# Substitutions in a nanobody against a Serratia antiterminator Q family protein

Target sequence: MKLDMYEVLSRWGVWARESSGVDYPPIAAGFKGLLPPANSGKESCNDDDGLLIDGCVARLKKYKPDEYDLVIVHHVYGVSLRKIARIRRCSDGTIRKEMQIAEGFIMGILCMLNVQFGSIFN

Starting nanobody, numbered sequentially along its chain: QVQLVESGGGLVQPGGSLRLSCAASGFTLSDYAVNWYRQVPGQGLEWVTSIFPSGLIFYADSVKGRFTVSRDNPKSTVSLQMNSLKPEDTGVYYCMAHDIVGRSEEHWGQGTQVTVSS

Structure prediction before any mutation:
Amino acid sequence: MKLDMYEVLSRWGVWARESSGVDYPPIAAGFKGLLPPANSGKESCNDDDGLLIDGCVARLKKYKPDEYDLVIVHHVYGVSLRKIARIRRCSDGTIRKEMQIAEGFIMGILCMLNVQFGSIFN
Amino acid sequence: QVQLVESGGGLVQPGGSLRLSCAASGFTLSDYAVNWYRQVPGQGLEWVTSIFPSGLIFYADSVKGRFTVSRDNPKSTVSLQMNSLKPEDTGVYYCMAHDIVGRSEEHWGQGTQVTVSS
């Protein structure tokens, strides 16, 4: 079974919101009907996996800040990829490619670490 | 010691402009999303704008087109240019630096008063 890095980041995003003591700005308030509640069917992950992916995303921030912001704004704040593309004045395809770059970066770290995830990734 | 300090507040007539500044010390502001909030007396905080490390920017609808946020990473500052000010913009303006990854902590400034009155 292929590892779905988009789903990994989606679950990490839920975990990051639930694990933070921080009130997130209502940046996506105009998308209330599009944002799931914490329990609306988006799955989180366990703390070990959450902390692991959190460390990978921190490295993404250091080396690829545009892709890092995309991951944060989309997976944590819930802003659609379409809206992000409009703000950056680029195509939807460009934003999807940037997301794939972020996913590949994190996959590369996980492969180097020889990490075996819990049930949520396999 | 980690610190954020706002400056640039004051009294201005409707239609006027102010430029707020948020200066960081003790940490690398370029790694943080920086948010501006404002507080009207007797109410909670109202989100105004956010600027992300890459420069991606969001505004509340009430300020869109009138306010401009910018970041100067070498100076470790974020600025809020406020144009076409209205009495409804009166309040204490706070900057807040927030890092999503790791054990995220909020770093708040002490606030700067903006008063818009004729």
């Amino acid at each position: 079974m292929k590892l779905d890095m988009y789903e990994v980041l989606s679950r990490w995003g839920v975990w990051a919101r639930e694990s933070s003591g921080v009130d997130y700005p209502p940046i996506a308030a105009g998308f209330k009907g599009l944002l799931p509640p914490a329990n609306s069917g988006k799955e989180s992950c366990n703390d070990d996996d959450g902390l692991l992916i959190d460390g990978c995303v921190a490295r993404l921030k250091k080396y690829k800040p545009d892709e890092y912001d995309l991951v944060i704004v989309h997976h944590v704040y819930g802003v659609s990829l379409r809206k992000i593309a409009r703000i950056r004045r680029c195509s939807d395809g460009t934003i999807r490619k940037e997301m794939q770059i972020a996913e590949g970066f994190i996959m590369g770290i996980l492969c180097m670490l020889n990490v075996q995830f819990g049930s949520i990734f396999n | 010691q980690v610190q954020l300090v706002e400056s640039g507040g004051g009294l201005v007539q409707p239609g006027g402009s102010l430029r707020l500044s948020c200066a960081a010390s003790g940490f690398t502001l370029s790694d943080y999303a920086v948010n501006w909030y404002r507080q009207v007396p007797g109410q909670g905080l109202e989100w105004v704008t956010s600027i992300f490390p890459s420069g991606l920017i969001f505004y509340a609808d009430s300020v869109k087109g009138r306010f401009t946020v910018s970041r100067d990473n070498p100076k470790s500052t974020v600025s809020l240019q406020m144009n076409s000010l209205k009495p409804e913009d009166t309040g204490v303006y706070y900057c807040m630096a927030h890092d999503i990854v790791g054990r995220s902590e909020e770093h708040w400034g002490q606030g700067t008063q903006v008063t818009v009155s004729s």

Every structure and binding effect described here is predicted by computation rather than measured.

## F58N and I100F

F58N with I100F is predicted to make the binder far less potent than the starting design. Binder F58, in CDR2, lies against target I27, V73, V79 and I87, while I100, in CDR3, meets target Y24, I72, V76 and Y77. The variant cannot be placed reliably. Asparagine probably suits a greasy patch poorly, and phenylalanine may be too bulky at 100. The starting design remains the current lead.

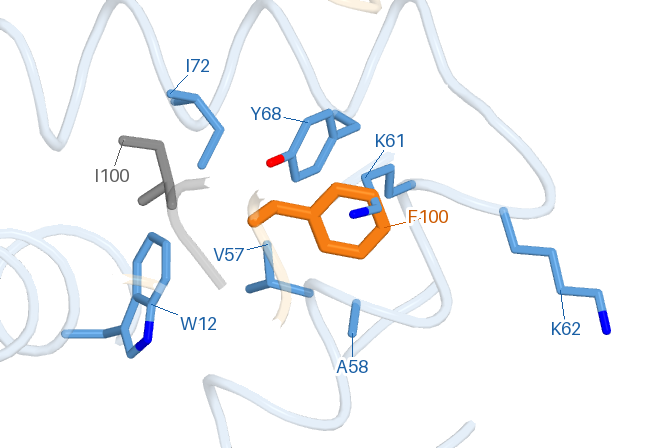
I100F overlaid on the earlier pose near target V57, Y68 and I72, with the old side chain gray, the new one orange and target residues blue. Each close-up shows one of several predicted models, with close polar atoms joined by dashes; the discussion ignores those that don't recur across predictions.

## I100L and V101Y

The I100L, V101Y variant sharply reduces predicted affinity. Binder V101, in CDR3, nestles among target W12, D54, V57 and A58. No dependable complex emerges, so we can only infer that tyrosine overfills this site, or that leucine's different branching spoils the fit next door.

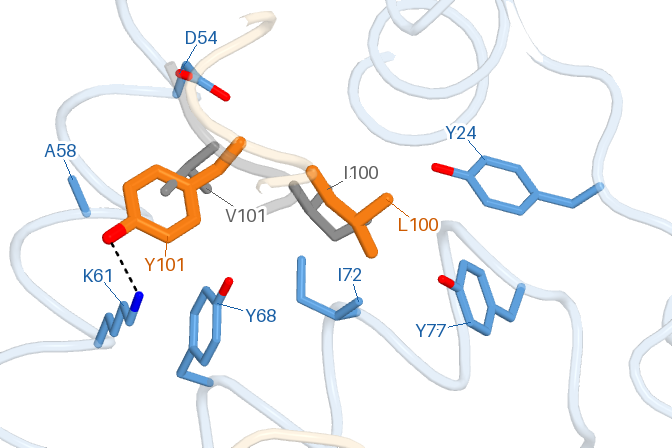
V101Y and I100L with target Y24, D54, A58, Y68 and Y77.

## G55S and G102D

G55S and G102D leave the modelled hold on the target tighter. Binder G55 only grazes target D69, and G102 makes a backbone hydrogen bond to target D54. Neither replacement keeps a consistent contact, but binder R103 gains a salt bridge to target D54. Replacing flexible glycines may help indirectly by shaping the loops. This variant becomes the current lead.

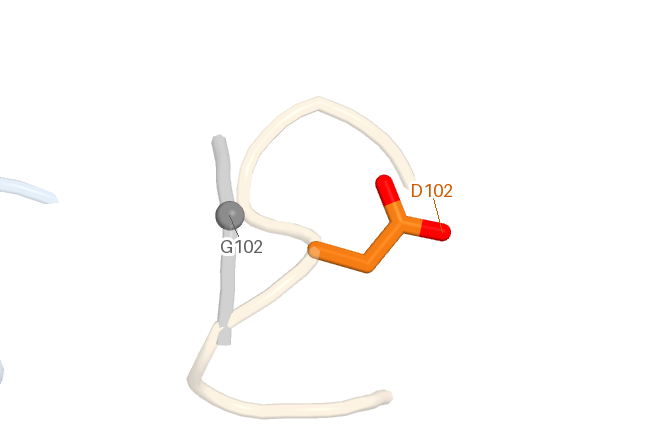
G102D, with the old binder overlaid on the new pose and no target residue near enough to draw.

## V101R and R103K

V101R with R103K is expected to render the binder much less potent. In the current lead, V101 touches target V57, A58 and Y68, while R103 rests on target W15 and A16 and pairs with D54. The variant has no trustworthy placement. A long, charged arginine is plausibly a poor match for valine's largely nonpolar site.

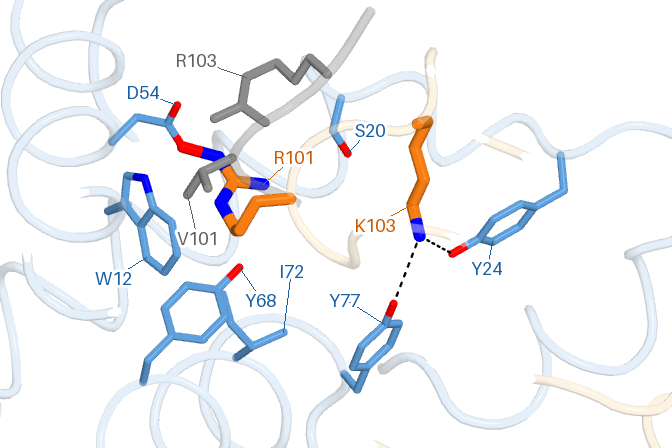
V101R and R103K with target W12, S20, D54 and Y68.

## D31N and F52M

The D31N, F52M variant greatly lowers computed affinity. Binder D31, in CDR1, has a backbone hydrogen bond to target K61, and F52, in CDR2, sits against target I27, V73 and Y77. The new arrangement is uncertain, but flexible methionine may fail to replace the ring's broad, flat surface.

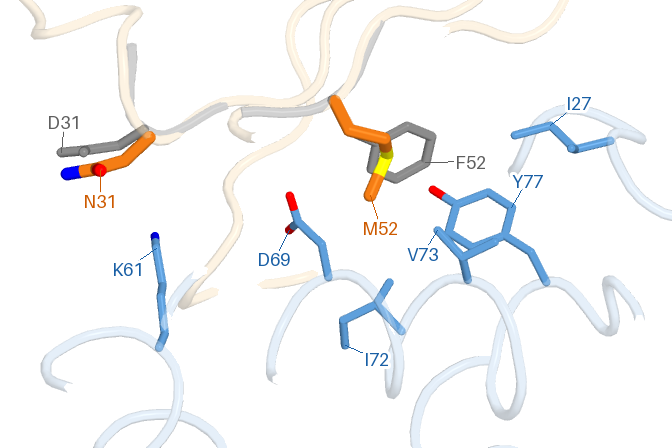
F52M and D31N overlaid on the earlier pose, with target I27, K61, V73 and Y77.

## P53T and E106Q

P53T and E106Q tighten the predicted grip. Binder P53 just reaches target D69, whereas threonine hydrogen-bonds to it through both backbone and side chain, using donors that proline lacks. Neighboring binder S54 shifts its side-chain bond from target D69 to D66 and gains contact with P65. In CDR3, Q106 stays against target V22 but loses glutamate's bond to the D23 backbone. The CDR2 bonds are a plausible cause, though neither substitution is tested alone. Both are carried forward.

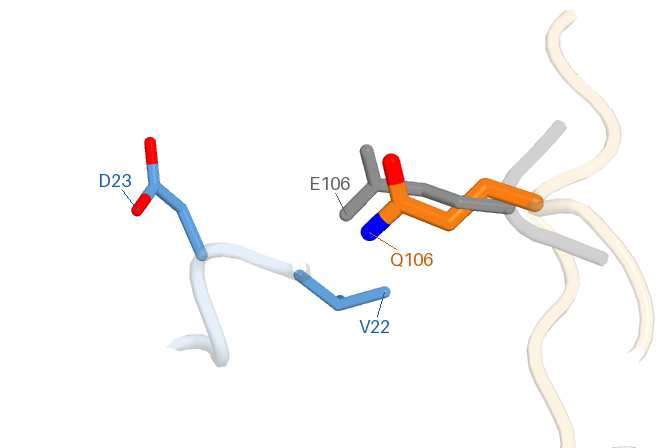
E106Q with target V22 and D23.

## D31Q and T53K

D31Q with T53K is predicted to make the binder less potent than the current lead. Binder Q31 loses the backbone bond to target K61. K53 keeps its backbone bond to target D69 but gives up the side-chain one, stretching along target K61, P65 and Y68. The lost bonds, or two lysines side by side, could outweigh the added contact.

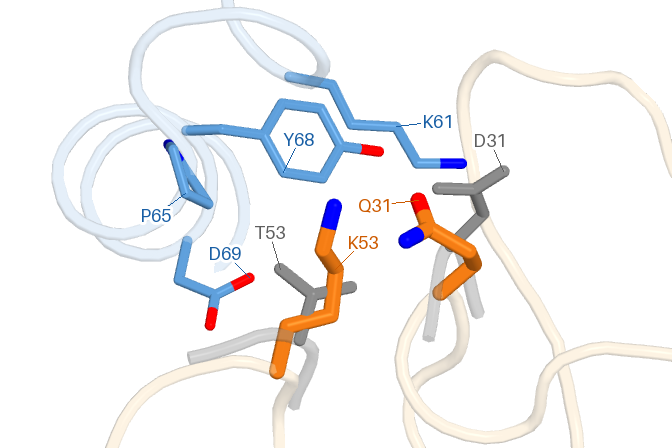
T53K and D31Q with target K61, P65, Y68 and D69.

## D99K and V101R

The D99K, V101R variant is strongly affinity-reducing in the prediction. Binder D99 forms a salt bridge with target K61 and a hydrogen bond with Y68, which binder V101 also touches. No reliable structure results, but adding two positive side chains near target K61 may cause repulsion as well as crowding.

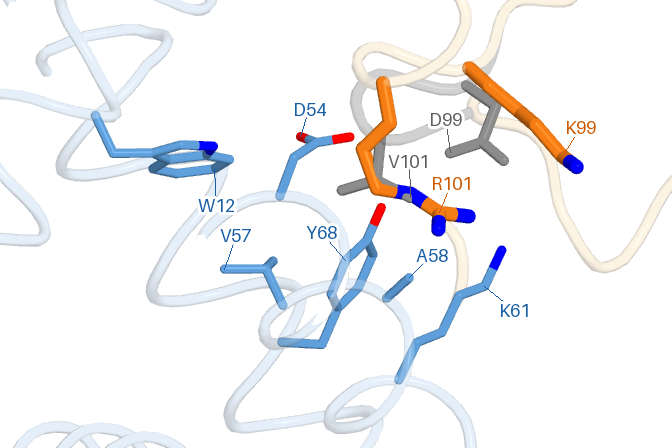
V101R and D99K with target W12, V57, K61 and Y68.

## V101R and R103K on the current lead

V101R and R103K, now alongside T53 and Q106, leave the modelled hold far looser. Binder R101 forms a salt bridge with target D54, but abandons W12 and V57 and approaches the like charge of K61. Binder K103 loses arginine's bridge to target D54. One salt bridge thus replaces another, apparently at the cost of valine's nonpolar fit.

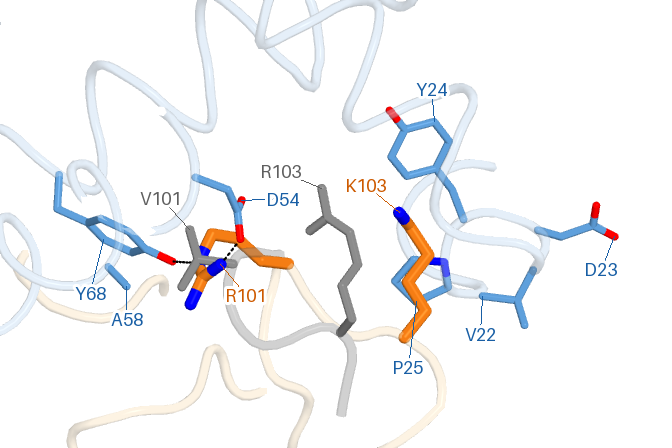
V101R and R103K with target D23, D54, A58 and Y68.

## F58Y and R103K

F58Y with R103K is expected to make binding much weaker. Binder Y58 retains target V73, V79 and I87 but trades I27 for F31, and K103 loses the bridge to target D54. Binder W47 and F52 also lose contacts along target P25 to I27. Either the added hydroxyl or the lost bridge could unsettle the interface.

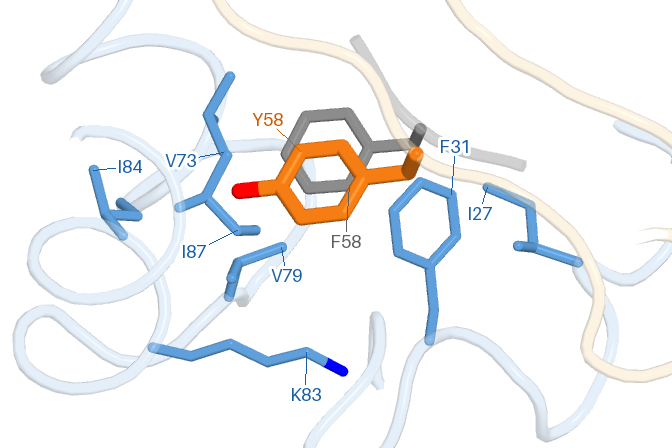
F58Y with target I27, F31, V73, V79 and I87.

## S50A and D99Y

The S50A, D99Y variant cuts predicted affinity steeply. Binder A50, in CDR2, has less contact with target I27 than serine does. Y99 leans on target K61, without aspartate's salt bridge or its hydrogen bond to target Y68. These losses may matter, as may tyrosine's bulk.

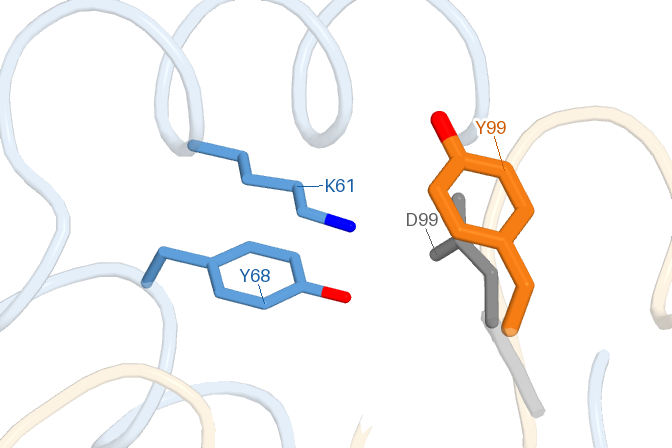
D99Y with target K61 and Y68.

## D99I and E105D

D99I and E105D make the computed hold firmer. Binder I99 gives up the polar bonds to target K61 and Y68, but binder D31 takes over the K61 salt bridge, in place of its backbone bond. D105 merely brushes target V22, where E105 has no stable contact. A charge at 99 is therefore dispensable here, perhaps because another acid can serve target K61. This variant becomes the current lead.

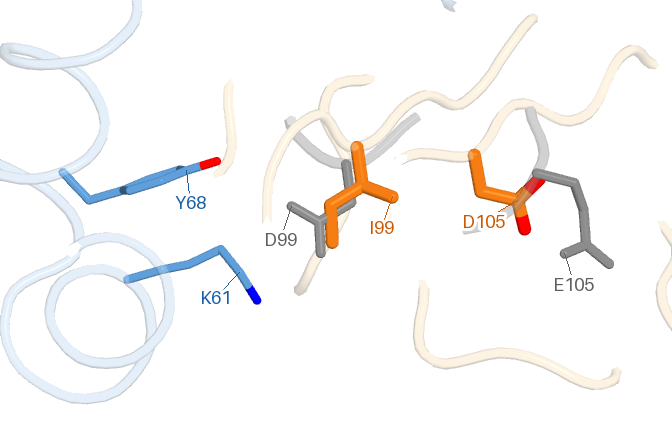
D99I and E105D with target K61 and Y68.

## T53S and Q106E

T53S with Q106E is predicted to render the binder less potent. Binder S53 loses threonine's hydrogen bonds to target D69, and S54 lets go of target P65 and D66. E106 keeps a bond to the backbone of target D23 but loses the one to its side chain. Threonine's branch may steady CDR2, and a neutral amide probably suits the acidic D23 better than another acid does.

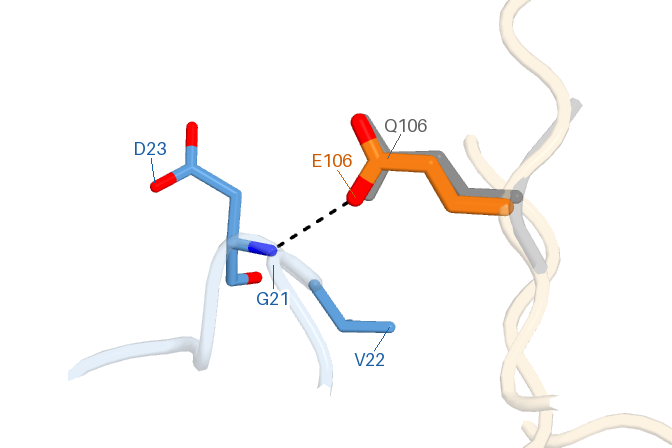
Q106E with target G21, V22 and D23.

## D31K and F52I

The D31K, F52I variant brings a large fall in modelled affinity. Binder D31 supplies the salt bridge to target K61, and F52 covers target I27, D69, V73 and Y77. Without a credible variant complex, charge repulsion and loss of the ring are both only possible explanations.

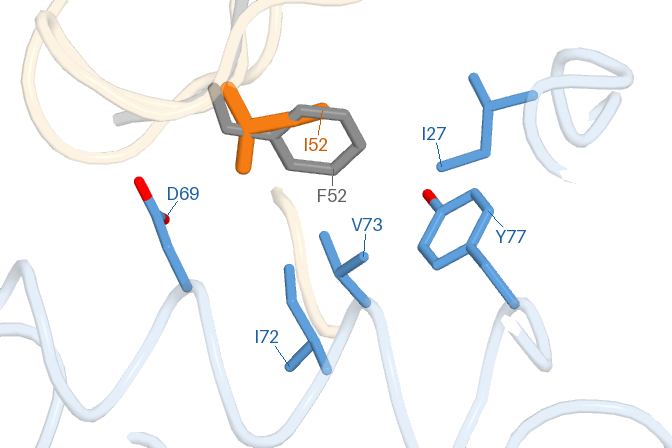
F52I overlaid on the earlier pose, with target I27, D69, V73 and Y77.

## T53V and H98S

T53V and H98S leave the predicted hold tighter. Binder V53 keeps the backbone bond to target D69 and exchanges the hydroxyl's bond for contact with target K61 and Y68. Binder S55 adds a backbone bond to that same D69. S98 loses histidine's contacts with target V22 and P25 and its hydrogen bond to Y77. This suggests that a compact, branched shape matters more at 53 than a hydroxyl, while the contacts reveal no benefit from S98. Both substitutions join the current lead.

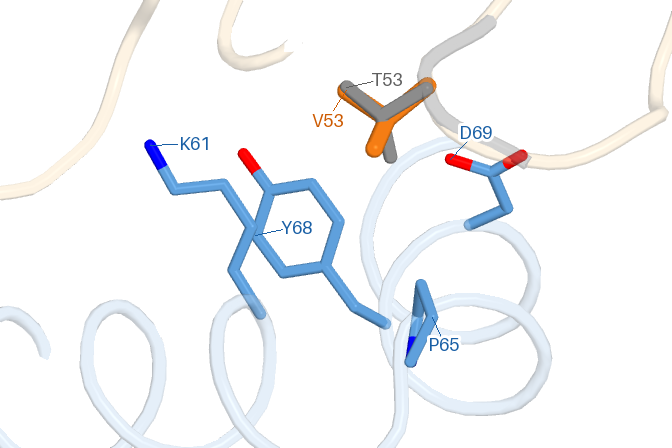
T53V with target K61, P65, Y68 and D69.

## F52I and Q106E

F52I with Q106E is expected to leave the binder far less potent. The pair removes the ring facing target I27, V73 and Y77 and the amide that hydrogen-bonds to target D23. The variant's contacts cannot be trusted, but poorer packing and repulsion between acids would both fit the result.

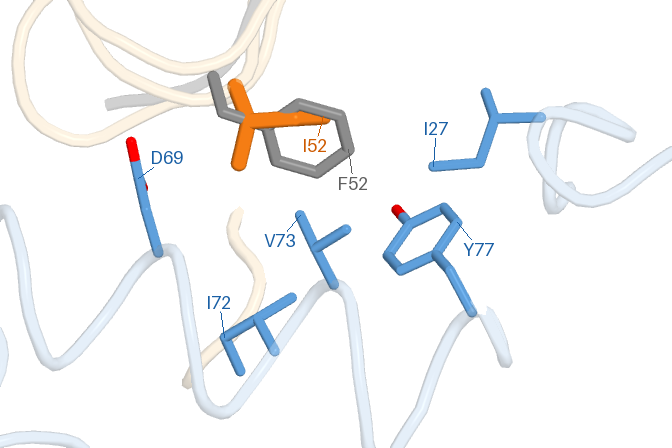
F52I overlaid on the earlier pose, with target I27, I72, V73 and Y77.

## L56M and V101L

The L56M, V101L variant greatly reduces computed affinity. Binder M56, in CDR2, keeps target D69, V73 and I84 but loses R88. L101 touches only target D54, leaving W12, V57, A58 and Y68, and binder D31 loses its salt bridge. Since leucine is also hydrophobic, the site around 101 appears to select for size and shape.

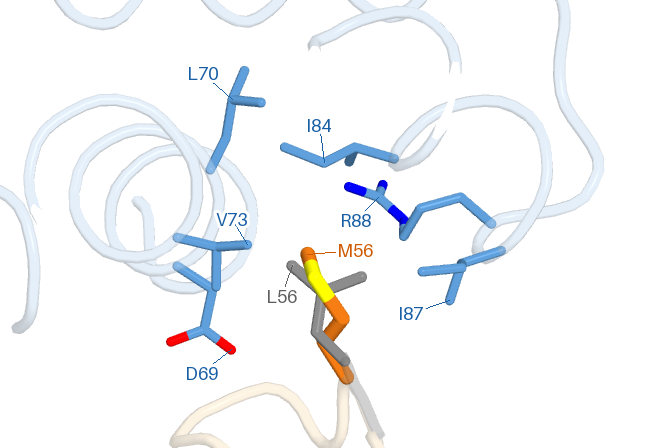
L56M with target D69, V73, I84 and R88.

## S54Q and V101K

S54Q and V101K loosen the modelled grip severely. Binder Q54 stays against target P65 and D66 but loses the hydrogen bond to D66. K101 gains a salt bridge to target D54 while forfeiting valine's other contacts, and the binder shifts on the target. Charge pairing again seems a poor exchange for a close nonpolar fit.

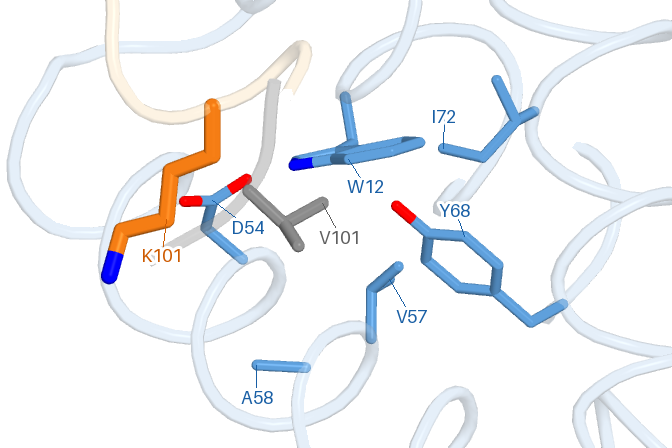
V101K with target W12, D54, V57, A58 and Y68.

## F52Y and V101R

F52Y with V101R is predicted to make the binder much less potent. Binder Y52 keeps target V73 and Y77 but loses I27, and R101 retains only target D54 and A58. The binder moves, losing contacts with target P25 and the salt bridge to K61. Because V101R accompanies large losses elsewhere, this says little about tyrosine at 52 by itself.

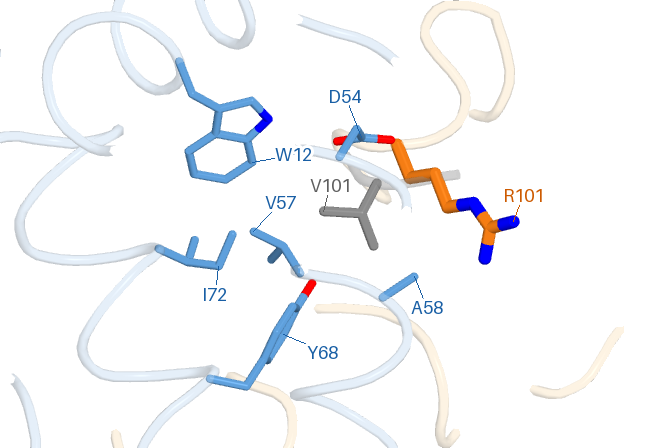
V101R with target W12, D54, V57, A58 and Y68.

## The final design

The best design overall comes from the T53V, H98S variant. Relative to the start it carries P53V, G55S, H98S, D99I, G102D, E105D and E106Q. It is predicted to bind far better, and its interface is modelled with confidence.

Final sequence: QVQLVESGGGLVQPGGSLRLSCAASGFTLSDYAVNWYRQVPGQGLEWVTSIFVSSLIFYADSVKGRFTVSRDNPKSTVSLQMNSLKPEDTGVYYCMASIIVDRSDQHWGQGTQVTVSS

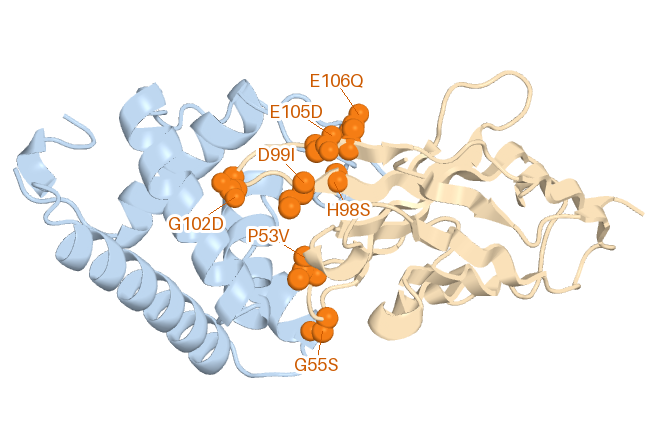
The whole final complex, with the target pale blue, the binder pale orange and side chains that differ from the start as orange spheres.

## What this target wants from a binder

The predictions favor keeping the hydrophobic center of the interface. Binder framework residue W47 covers the target loop from P25 to I27, while F52, L56 and F58 gather around target V73. In CDR3, I100 meets target Y24, I72 and V76, and the small, branched V101 fits among target W12, V57, A58 and Y68.

Around this center, they favor a compact, branched residue at binder position 53, backbone hydrogen bonds from positions 53 to 55 to target D69, and serine at 54 to bond with target D66. An acid at binder position 31 complements target K61, and a neutral amide at 106 suits target D23.

They disfavor larger or positively charged residues at binder position 101, even when a salt bridge results, as well as variants that replace F52, F58 or I100, or put lysine at 103. Because every substitution comes paired with another, these preferences for individual positions remain inferences.